Biochemist: Which surface does this antibody Fv cover on its target, an HTH marR-type domain-containing protein from Bacillaceae?

The target sequence is: MNTFNNNILESFSEINRAIYKLEKLEADKHGITVVQLKTIYHINLNPNIGLSELAEKLRLTNSTVSGVVDRLVQNNFVERVIPHTDRRAISLLLSKKGEELLETIFSSDNTTITRLNGLLEIPEEEIQHLLRLHKLVLSKLKFQEEKI

The starting Fv is: VH: QVQLVQSGAEVKKPGASVKVSCKASGYSLTGKTNHWVRQAPGQGLEWMGTINSNGGTTNYAQKFQGRVSMTRDTSTSTVYMELSSLRYEDTAVYYCARKEVDLLLALFAGERKLRDYWGQGTLVTVSS VL: QSVLTQPASVSGSPGQSITISCTGTSSDVGGRYTVSWYQQHPGKAPKLMIYEDDERLSGVSSRFSGSKSGNTASLTISGLQAEDEADYYCFSLARGNTHVFGGGTKLTVL

Predicted structure:
Amino acid sequence: MNTFNNNILESFSEINRAIYKLEKLEADKHGITVVQLKTIYHINLNPNIGLSELAEKLRLTNSTVSGVVDRLVQNNFVERVIPHTDRRAISLLLSKKGEELLETIFSSDNTTITRLNGLLEIPEEEIQHLLRLHKLVLSKLKFQEEKI
Amino acid sequence: QVQLVQSGAEVKKPGASVKVSCKASGYSLTGKTNHWVRQAPGQGLEWMGTINSNGGTTNYAQKFQGRVSMTRDTSTSTVYMELSSLRYEDTAVYYCARKEVDLLLALFAGERKLRDYWGQGTLVTVSS
Amino acid sequence: QSVLTQPASVSGSPGQSITISCTGTSSDVGGRYTVSWYQQHPGKAPKLMIYEDDERLSGVSSRFSGSKSGNTASLTISGLQAEDEADYYCFSLARGNTHVFGGGTKLTVL
Repeated sequence: MNTFNNNILESFSEINRAIYKLEKLEADKHGITVVQLKTIYHINLNPNIGLSELAEKLRLTNSTVSGVVDRLVQNNFVERVIPHTDRRAISLLLSKKGEELLETIFSSDNTTITRLNGLLEIPEEEIQHLLRLHKLVLSKLKFQEEKI
Repeated sequence: QVQLVQSGAEVKKPGASVKVSCKASGYSLTGKTNHWVRQAPGQGLEWMGTINSNGGTTNYAQKFQGRVSMTRDTSTSTVYMELSSLRYEDTAVYYCARKEVDLLLALFAGERKLRDYWGQGTLVTVSS
Repeated sequence: QSVLTQPASVSGSPGQSITISCTGTSSDVGGRYTVSWYQQHPGKAPKLMIYEDDERLSGVSSRFSGSKSGNTASLTISGLQAEDEADYYCFSLARGNTHVFGGGTKLTVL
């Protein structure tokens, strides 16, 4: 019964839970959800992003992302802009409050950064090999060419 | 956004030591890996070692083991490379380089933005 | 022995594609190890172009691409331009946490 004691999926699950805990700890500091904070980061990275592209990057449905964006607009983190040339299109920008949030996160003595810095204590050769193994796993799952 | 500024050129005699500084200025995140690389006149690049700014862990090229010391001063955002028992063949331009990753962008957007910064280089000439 | 082998020079005309090779062993270029590529113009510090074999650094033209097969890594520059004239170095994090540069390749644009 199995030439493999393959712990790879269990290991990924444990890592995913740890990463989510870090995300939640950071989001909770600011009174927002993890998905809201991720949305703010994607809008900052891609100013004027539309809802469909944002949904793709967040790996969520358009309706779910629309609801997340509604809450962020209501709380003044995000602004909707309707392009003059296409009134059916929606472009998204961070408000001043949204920009200040990211500056606060970045400029403070952030315990989330401190925890993530622990990863940099791993020897560089071991990190290099870990990243290569991740690429190999993705290639065996055959998702390498479909989506980022 | 980050600029690495190295100390000025030096002339040393054989047997002496040299200490080159590399100061980071501008906006920066903690948790960086700093490399030292040298280039003799007309020659290629030669890796000397690394220092991890987070824990100060060093890793030296075997060729320099016993002669090189890399240190950091986190309060001034400065790393140092000291090379002792200088020989004529140590004449080179010495570069510091720093790799940075925006850990929060990686966490929340899944985007890896590797940044690679190099200092301007420091000429060390070993002559009698 | 830890110098990666590169051709001393390569040349091409504007608009052509050229490839620079970097040959090592299963302890530095091949297998689980990865290669980076640096560009260096005269009198300037090196600039990272490609890392992890084929990942382009942000801001680097898509004309630059990296690949690897067996113990040989390759940097390909398509649509060659005058400003591509420089020295190019491969770089590897080798076995035993040892970093190693290739000997360098001078690219001349005719």

Structural biologist: A mostly helical one. Leucines and a phenylalanine in VH CDR3 lie against target residues including Leu37, Tyr41, Leu45 and Leu116, while VL covers a polar stretch around target Glu124, Glu125 and Gln128. Numbering runs sequentially along each chain. All structures and binding changes here are computed, not measured.

Biochemist: What happens in the first trial, with VH Thr33Ile and VL Glu55Lys?

Structural biologist: The predicted effect is positive, and both enter the working design. VH Thr33 only grazes target Glu124; isoleucine also brushes Leu120, a suitably nonpolar neighbor. VL Lys55 gives up the glutamate's salt bridge to target Lys135 and finds no lasting partner. Elsewhere, VH gains packing against target Ile105 and Phe106, while VL Asp53 loses its salt bridge to target Arg132. Neither mutation can be credited alone.

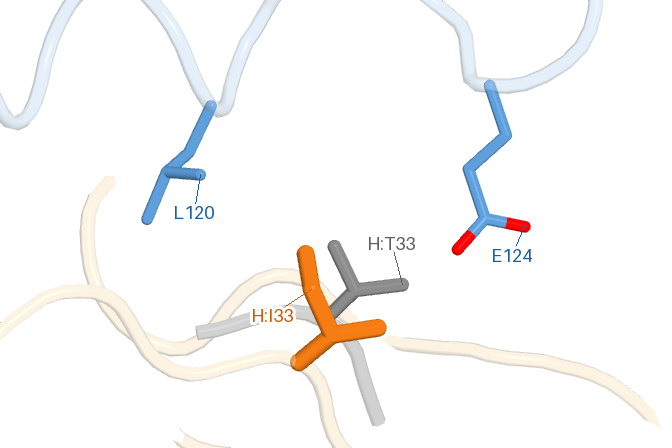
VH Thr33Ile beside target Leu120 and Glu124, with the old side chain gray, the new one orange and target residues blue. Throughout, dashed lines are the polar contacts of just the one model drawn; a bond that most other predictions lack is treated as absent in the text.

Biochemist: How about VH Tyr27Met with VH Ala109His?

Structural biologist: That pair is computed to be unfavorable and is dropped. VH His109 keeps alanine's packing against target His42, adds a hydrogen bond to it and reaches target Tyr41. But VH Met27 loses the tyrosine's contact with target Phe106, and VH Glu111 leaves target Leu45. The losses may outweigh the gains, though either mutation could be responsible.

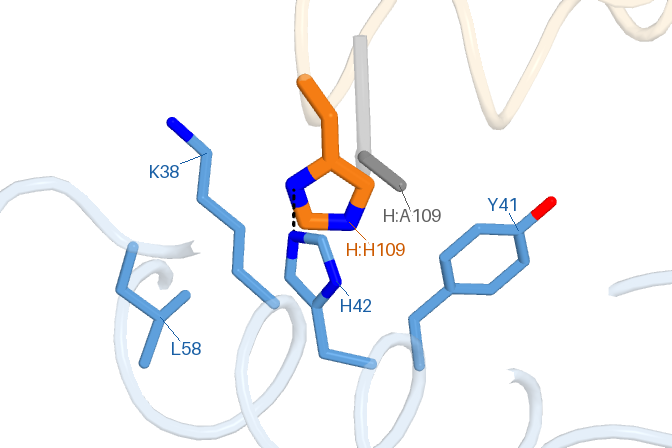
VH Ala109His with target Lys38, Tyr41 and His42.

Biochemist: And VL Tyr33Leu by itself?

Structural biologist: It has a positive predicted effect and is kept. Tyrosine's hydrogen bond to target Glu125 gives way to leucine packing against the same residue. VL Thr34 now meets target Gln128, and VL Asn97 meets target Pro123, although some contacts with target Phe106 and His129 go. A smaller side chain may let the neighboring VL residues settle closer.

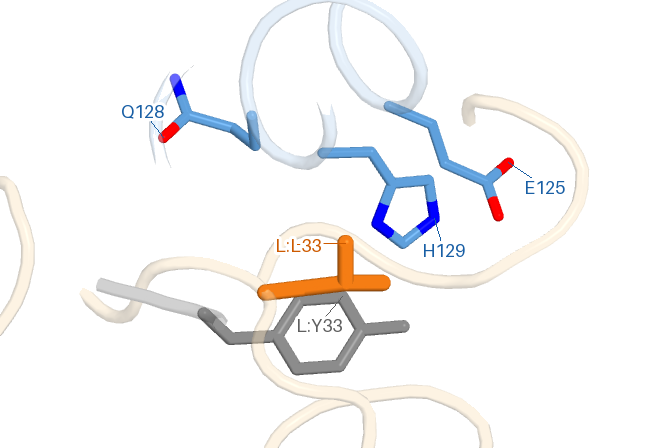
VL Tyr33Leu near target Glu125, Gln128 and His129.

Biochemist: What do VH Thr30Asn and VH Glu111Arg do?

Structural biologist: The predicted effect is neutral, so the working design stands. VH residue 30 still rests against target Ile113, adding a backbone hydrogen bond to target Asn117. VH residue 111 touches target Leu45 with either charge, suggesting that this contact uses the side chain's hydrocarbon portion.

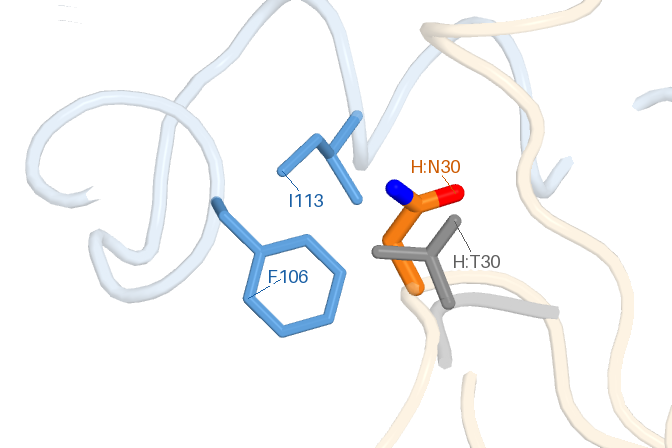
VH Thr30Asn beside target Phe106 and Ile113.

Biochemist: Suppose VH Glu111Leu comes with VH Thr57Gln.

Structural biologist: This is computed to make little difference, and neither is retained. VH Gln57 just reaches target Glu121, where threonine has no stable contact at this stage. VH Leu111 trades target Leu45 for Ile148, perhaps an even exchange of hydrophobic partners.

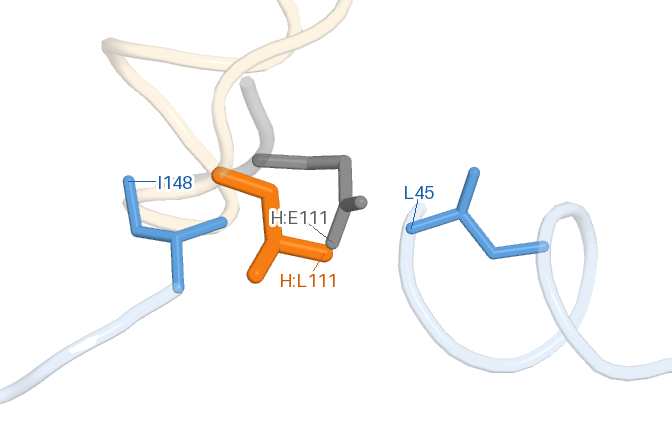
VH Glu111Leu with target Leu45 and Ile148.

Biochemist: How does the trial with VH Asn54Tyr and VL Leu33Ile go?

Structural biologist: It is computed to be favorable, and both carry forward. In VH CDR2, the larger tyrosine retains asparagine's contact with target Asn117 and extends to target Thr114. VL Ile33 replaces leucine's packing against target Glu125 with a backbone hydrogen bond to target Gln128. Its neighbor, VL Arg32, leaves the like-charged target Arg132 and forms a salt bridge with target Glu125. Broader packing and better charge pairing could both help, but the trial cannot separate them.

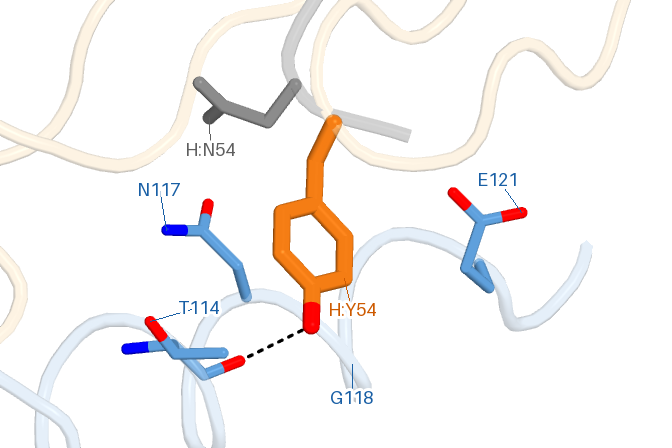
VH Asn54Tyr among target Thr114, Asn117, Gly118 and Glu121.

Biochemist: What about VH Thr30Ser?

Structural biologist: Predicted binding is essentially unchanged, so threonine stays. Serine keeps the contact with target Ile113 and, like asparagine earlier, adds a backbone hydrogen bond to target Asn117. The position seems to accept several small polar residues.

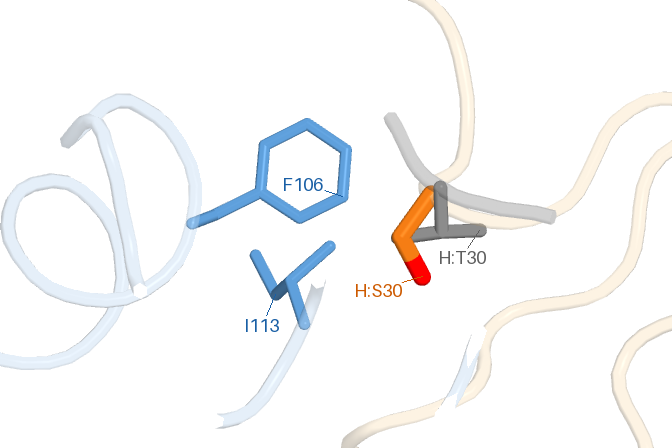
VH Thr30Ser near target Phe106 and Ile113.

Biochemist: And VH Tyr27Ser?

Structural biologist: Its predicted effect is also neutral, and it is not adopted. The ring's contact with target Phe106 disappears, while the VH Gly31 backbone gains a hydrogen bond to target Asn117. The aromatic contact thus looks dispensable, which cautions against blaming its loss for the second trial's result.

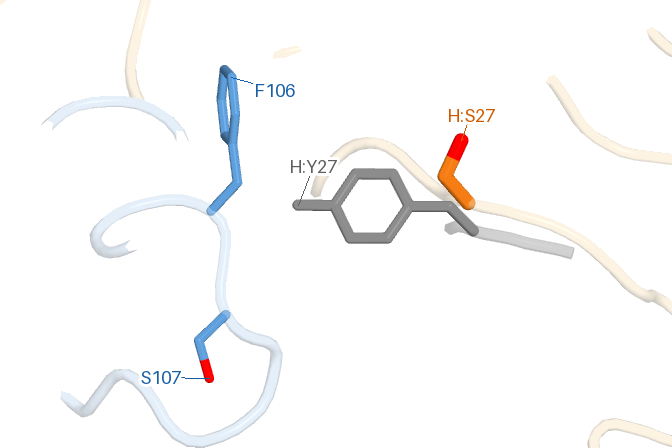
VH Tyr27Ser beside target Phe106 and Ser107.

Biochemist: What comes of VH Asn34Asp with VL Ile33Tyr?

Structural biologist: The predicted effect is negative, so both are discarded. The restored VL tyrosine hydrogen-bonds to target Glu125, but isoleucine's backbone bond to target Gln128 goes, as does VL Thr34's packing there. That agrees with the earlier preference for leucine over tyrosine. VH residue 34 has no persistent target contact in either form, so the contacts cannot reveal any cost of its new charge.

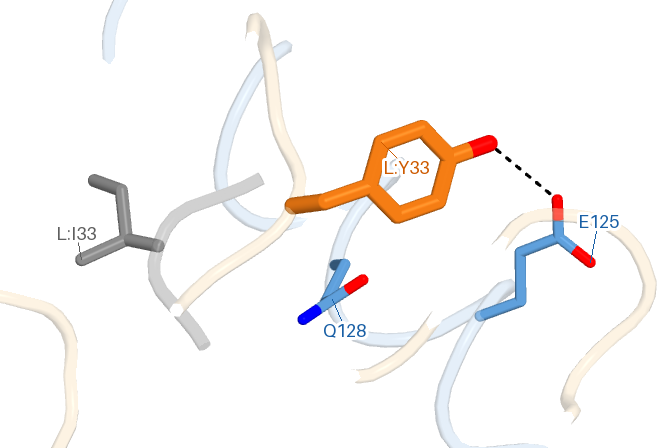
VL Ile33Tyr near target Glu125 and Gln128, with the old binder overlaid on the new pose.

Biochemist: How does VH Ala109Pro fare?

Structural biologist: It is computed to be strongly unfavorable, and alanine remains. Packing against target His42 becomes a backbone hydrogen bond, while the adjacent VH Phe108 loses target Glu23 and Glu26. Proline restricts the backbone, so it may reshape VH CDR3 and shift that ring.

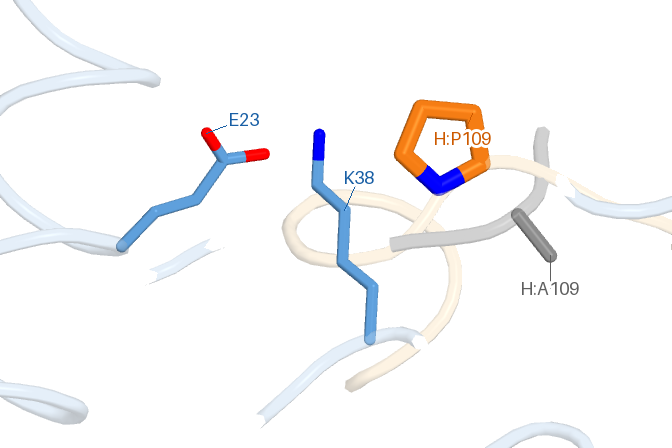
VH Ala109Pro with target Glu23 and Lys38, the old binder superimposed on the new pose.

Biochemist: What about VH Leu107Phe together with VH Phe108Gly?

Structural biologist: The predicted effect is strongly negative, and the pair is rejected. In the working design, VH Leu107 contacts target Glu23 and Leu116, while VH Phe108 nestles among target Glu23, Glu26, Leu37, Lys38 and Tyr41. The variant cannot be placed reliably, so its contacts are unknown. Removing the ring from that pocket is a plausible cause, but extra bulk next door could also matter.

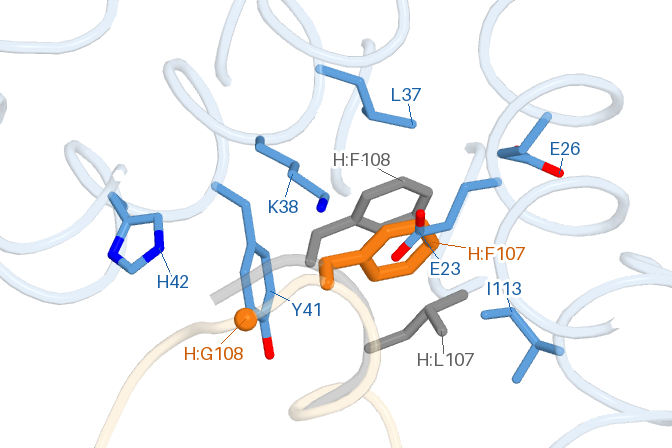
VH Leu107Phe and Phe108Gly with target residues including Glu23, Glu26, Leu37, Lys38 and Tyr41.

Biochemist: And Gly96Pro in VL CDR3?

Structural biologist: That is computed to be highly unfavorable, so glycine stays. Its backbone hydrogen bond to target Glu125 dwindles to a glancing touch, and VL Arg32 loses its salt bridge to the same glutamate. Proline lacks an amide hydrogen and cannot adopt many of glycine's conformations; either limitation could disrupt this network.

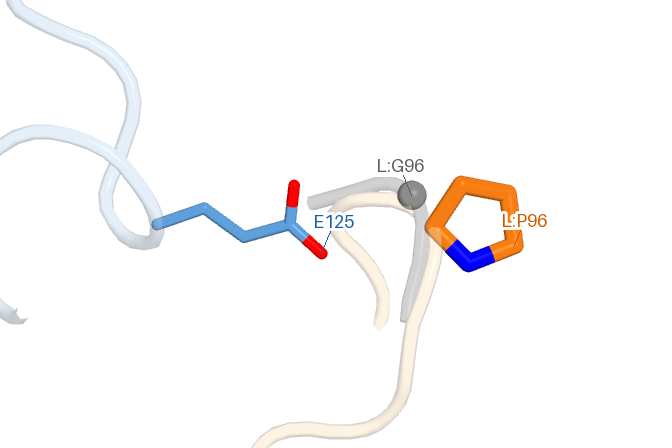
VL Gly96Pro beside target Glu125.

Biochemist: What follows from VH Tyr54Lys and VH Leu107Ser?

Structural biologist: A large negative predicted effect, leaving the working design as it is. VH Lys54 keeps target Thr114 and Asn117, reaches Gly118 and adds a salt bridge to Glu121. VH Ser107 hydrogen-bonds to target Glu23 but loses leucine's packing against it and target Leu116. I suspect the new polar bonds cannot repay the lost hydrophobic contact, although neither mutation is tested alone.

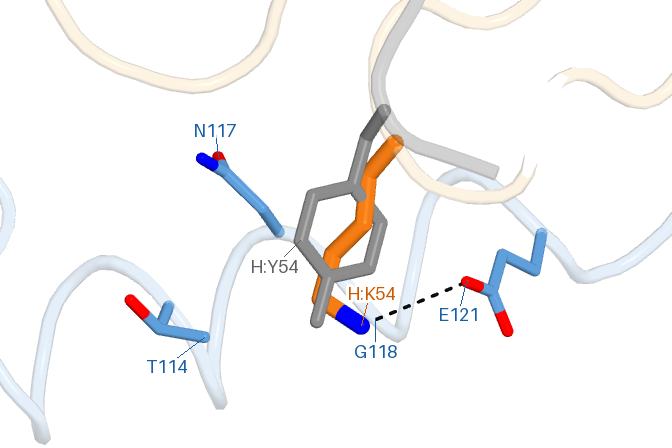
VH Tyr54Lys among target Thr114, Asn117, Gly118 and Glu121.

Biochemist: How about VH Gly55Pro with VL Leu93Thr?

Structural biologist: Together they are computed to be very unfavorable, and neither is kept. VH Pro55 touches target Glu121 without glycine's backbone hydrogen bond, and VH Asn52 loses its bond to the target Leu120 backbone. The shorter VL Thr93 retains target Glu124 but loses Glu125, which also parts from the VL Gly96 backbone. Disruption on either chain could explain the result.

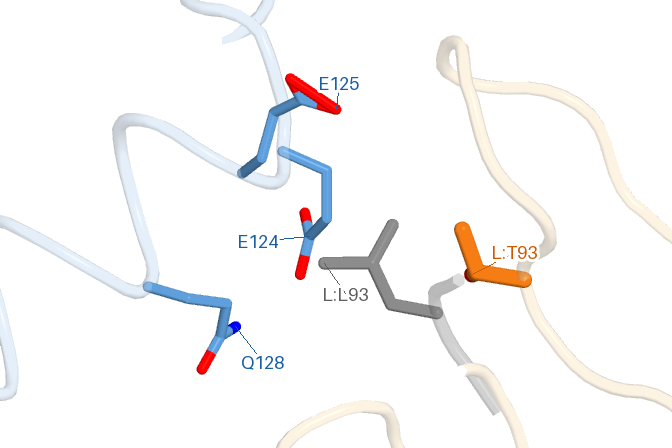
VL Leu93Thr near target Glu124, Glu125 and Gln128.

Biochemist: Which design is best overall?

Structural biologist: The one carrying VH Thr33Ile and Asn54Tyr with VL Tyr33Ile and Glu55Lys. Relative to the start, the predicted effect is strongly positive, and the interface is modelled with confidence.

Its sequence is: VH: QVQLVQSGAEVKKPGASVKVSCKASGYSLTGKINHWVRQAPGQGLEWMGTINSYGGTTNYAQKFQGRVSMTRDTSTSTVYMELSSLRYEDTAVYYCARKEVDLLLALFAGERKLRDYWGQGTLVTVSS VL: QSVLTQPASVSGSPGQSITISCTGTSSDVGGRITVSWYQQHPGKAPKLMIYEDDKRLSGVSSRFSGSKSGNTASLTISGLQAEDEADYYCFSLARGNTHVFGGGTKLTVL

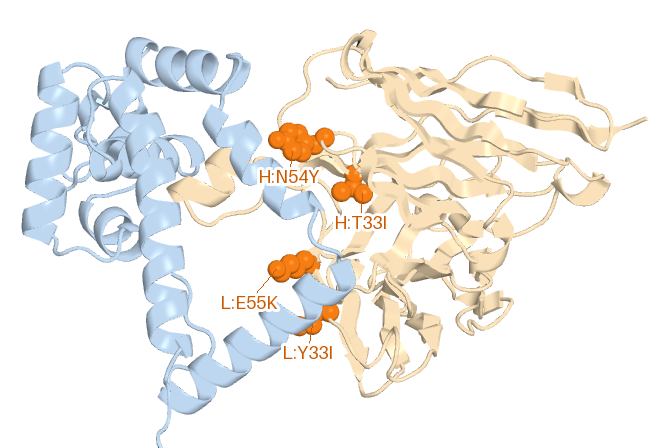
The final complex, with the target pale blue, the binder pale orange and side chains that differ from the start as orange spheres.

Biochemist: So what does this target want from a binder?

Structural biologist: The predictions favor a hydrophobic VH CDR3, with VH Leu107 against target Leu116, VH Phe108 beside target Leu37 and Tyr41, and a small alanine at VH 109. VH leucines 103 to 105 extend that patch, though they are untested. On the polar stretch, the favored arrangement surrounds target Glu125 with VL Arg32, Leu93, Gly96 and Asn97, with an aliphatic residue rather than tyrosine at VL 33. VH Ile33, VH Tyr54 and VL Lys55 have support only from paired mutations, while VH 27, 30 and 111 appear to tolerate some variety.

The predictions argue against proline at VH 109 and VL 96 and, less conclusively, against proline at VH 55 or shrinking VH Leu107, VH Phe108 or VL Leu93. They favor preserving this packing and the backbone hydrogen bonds to target Glu121 and Glu125 over simply adding polar contacts.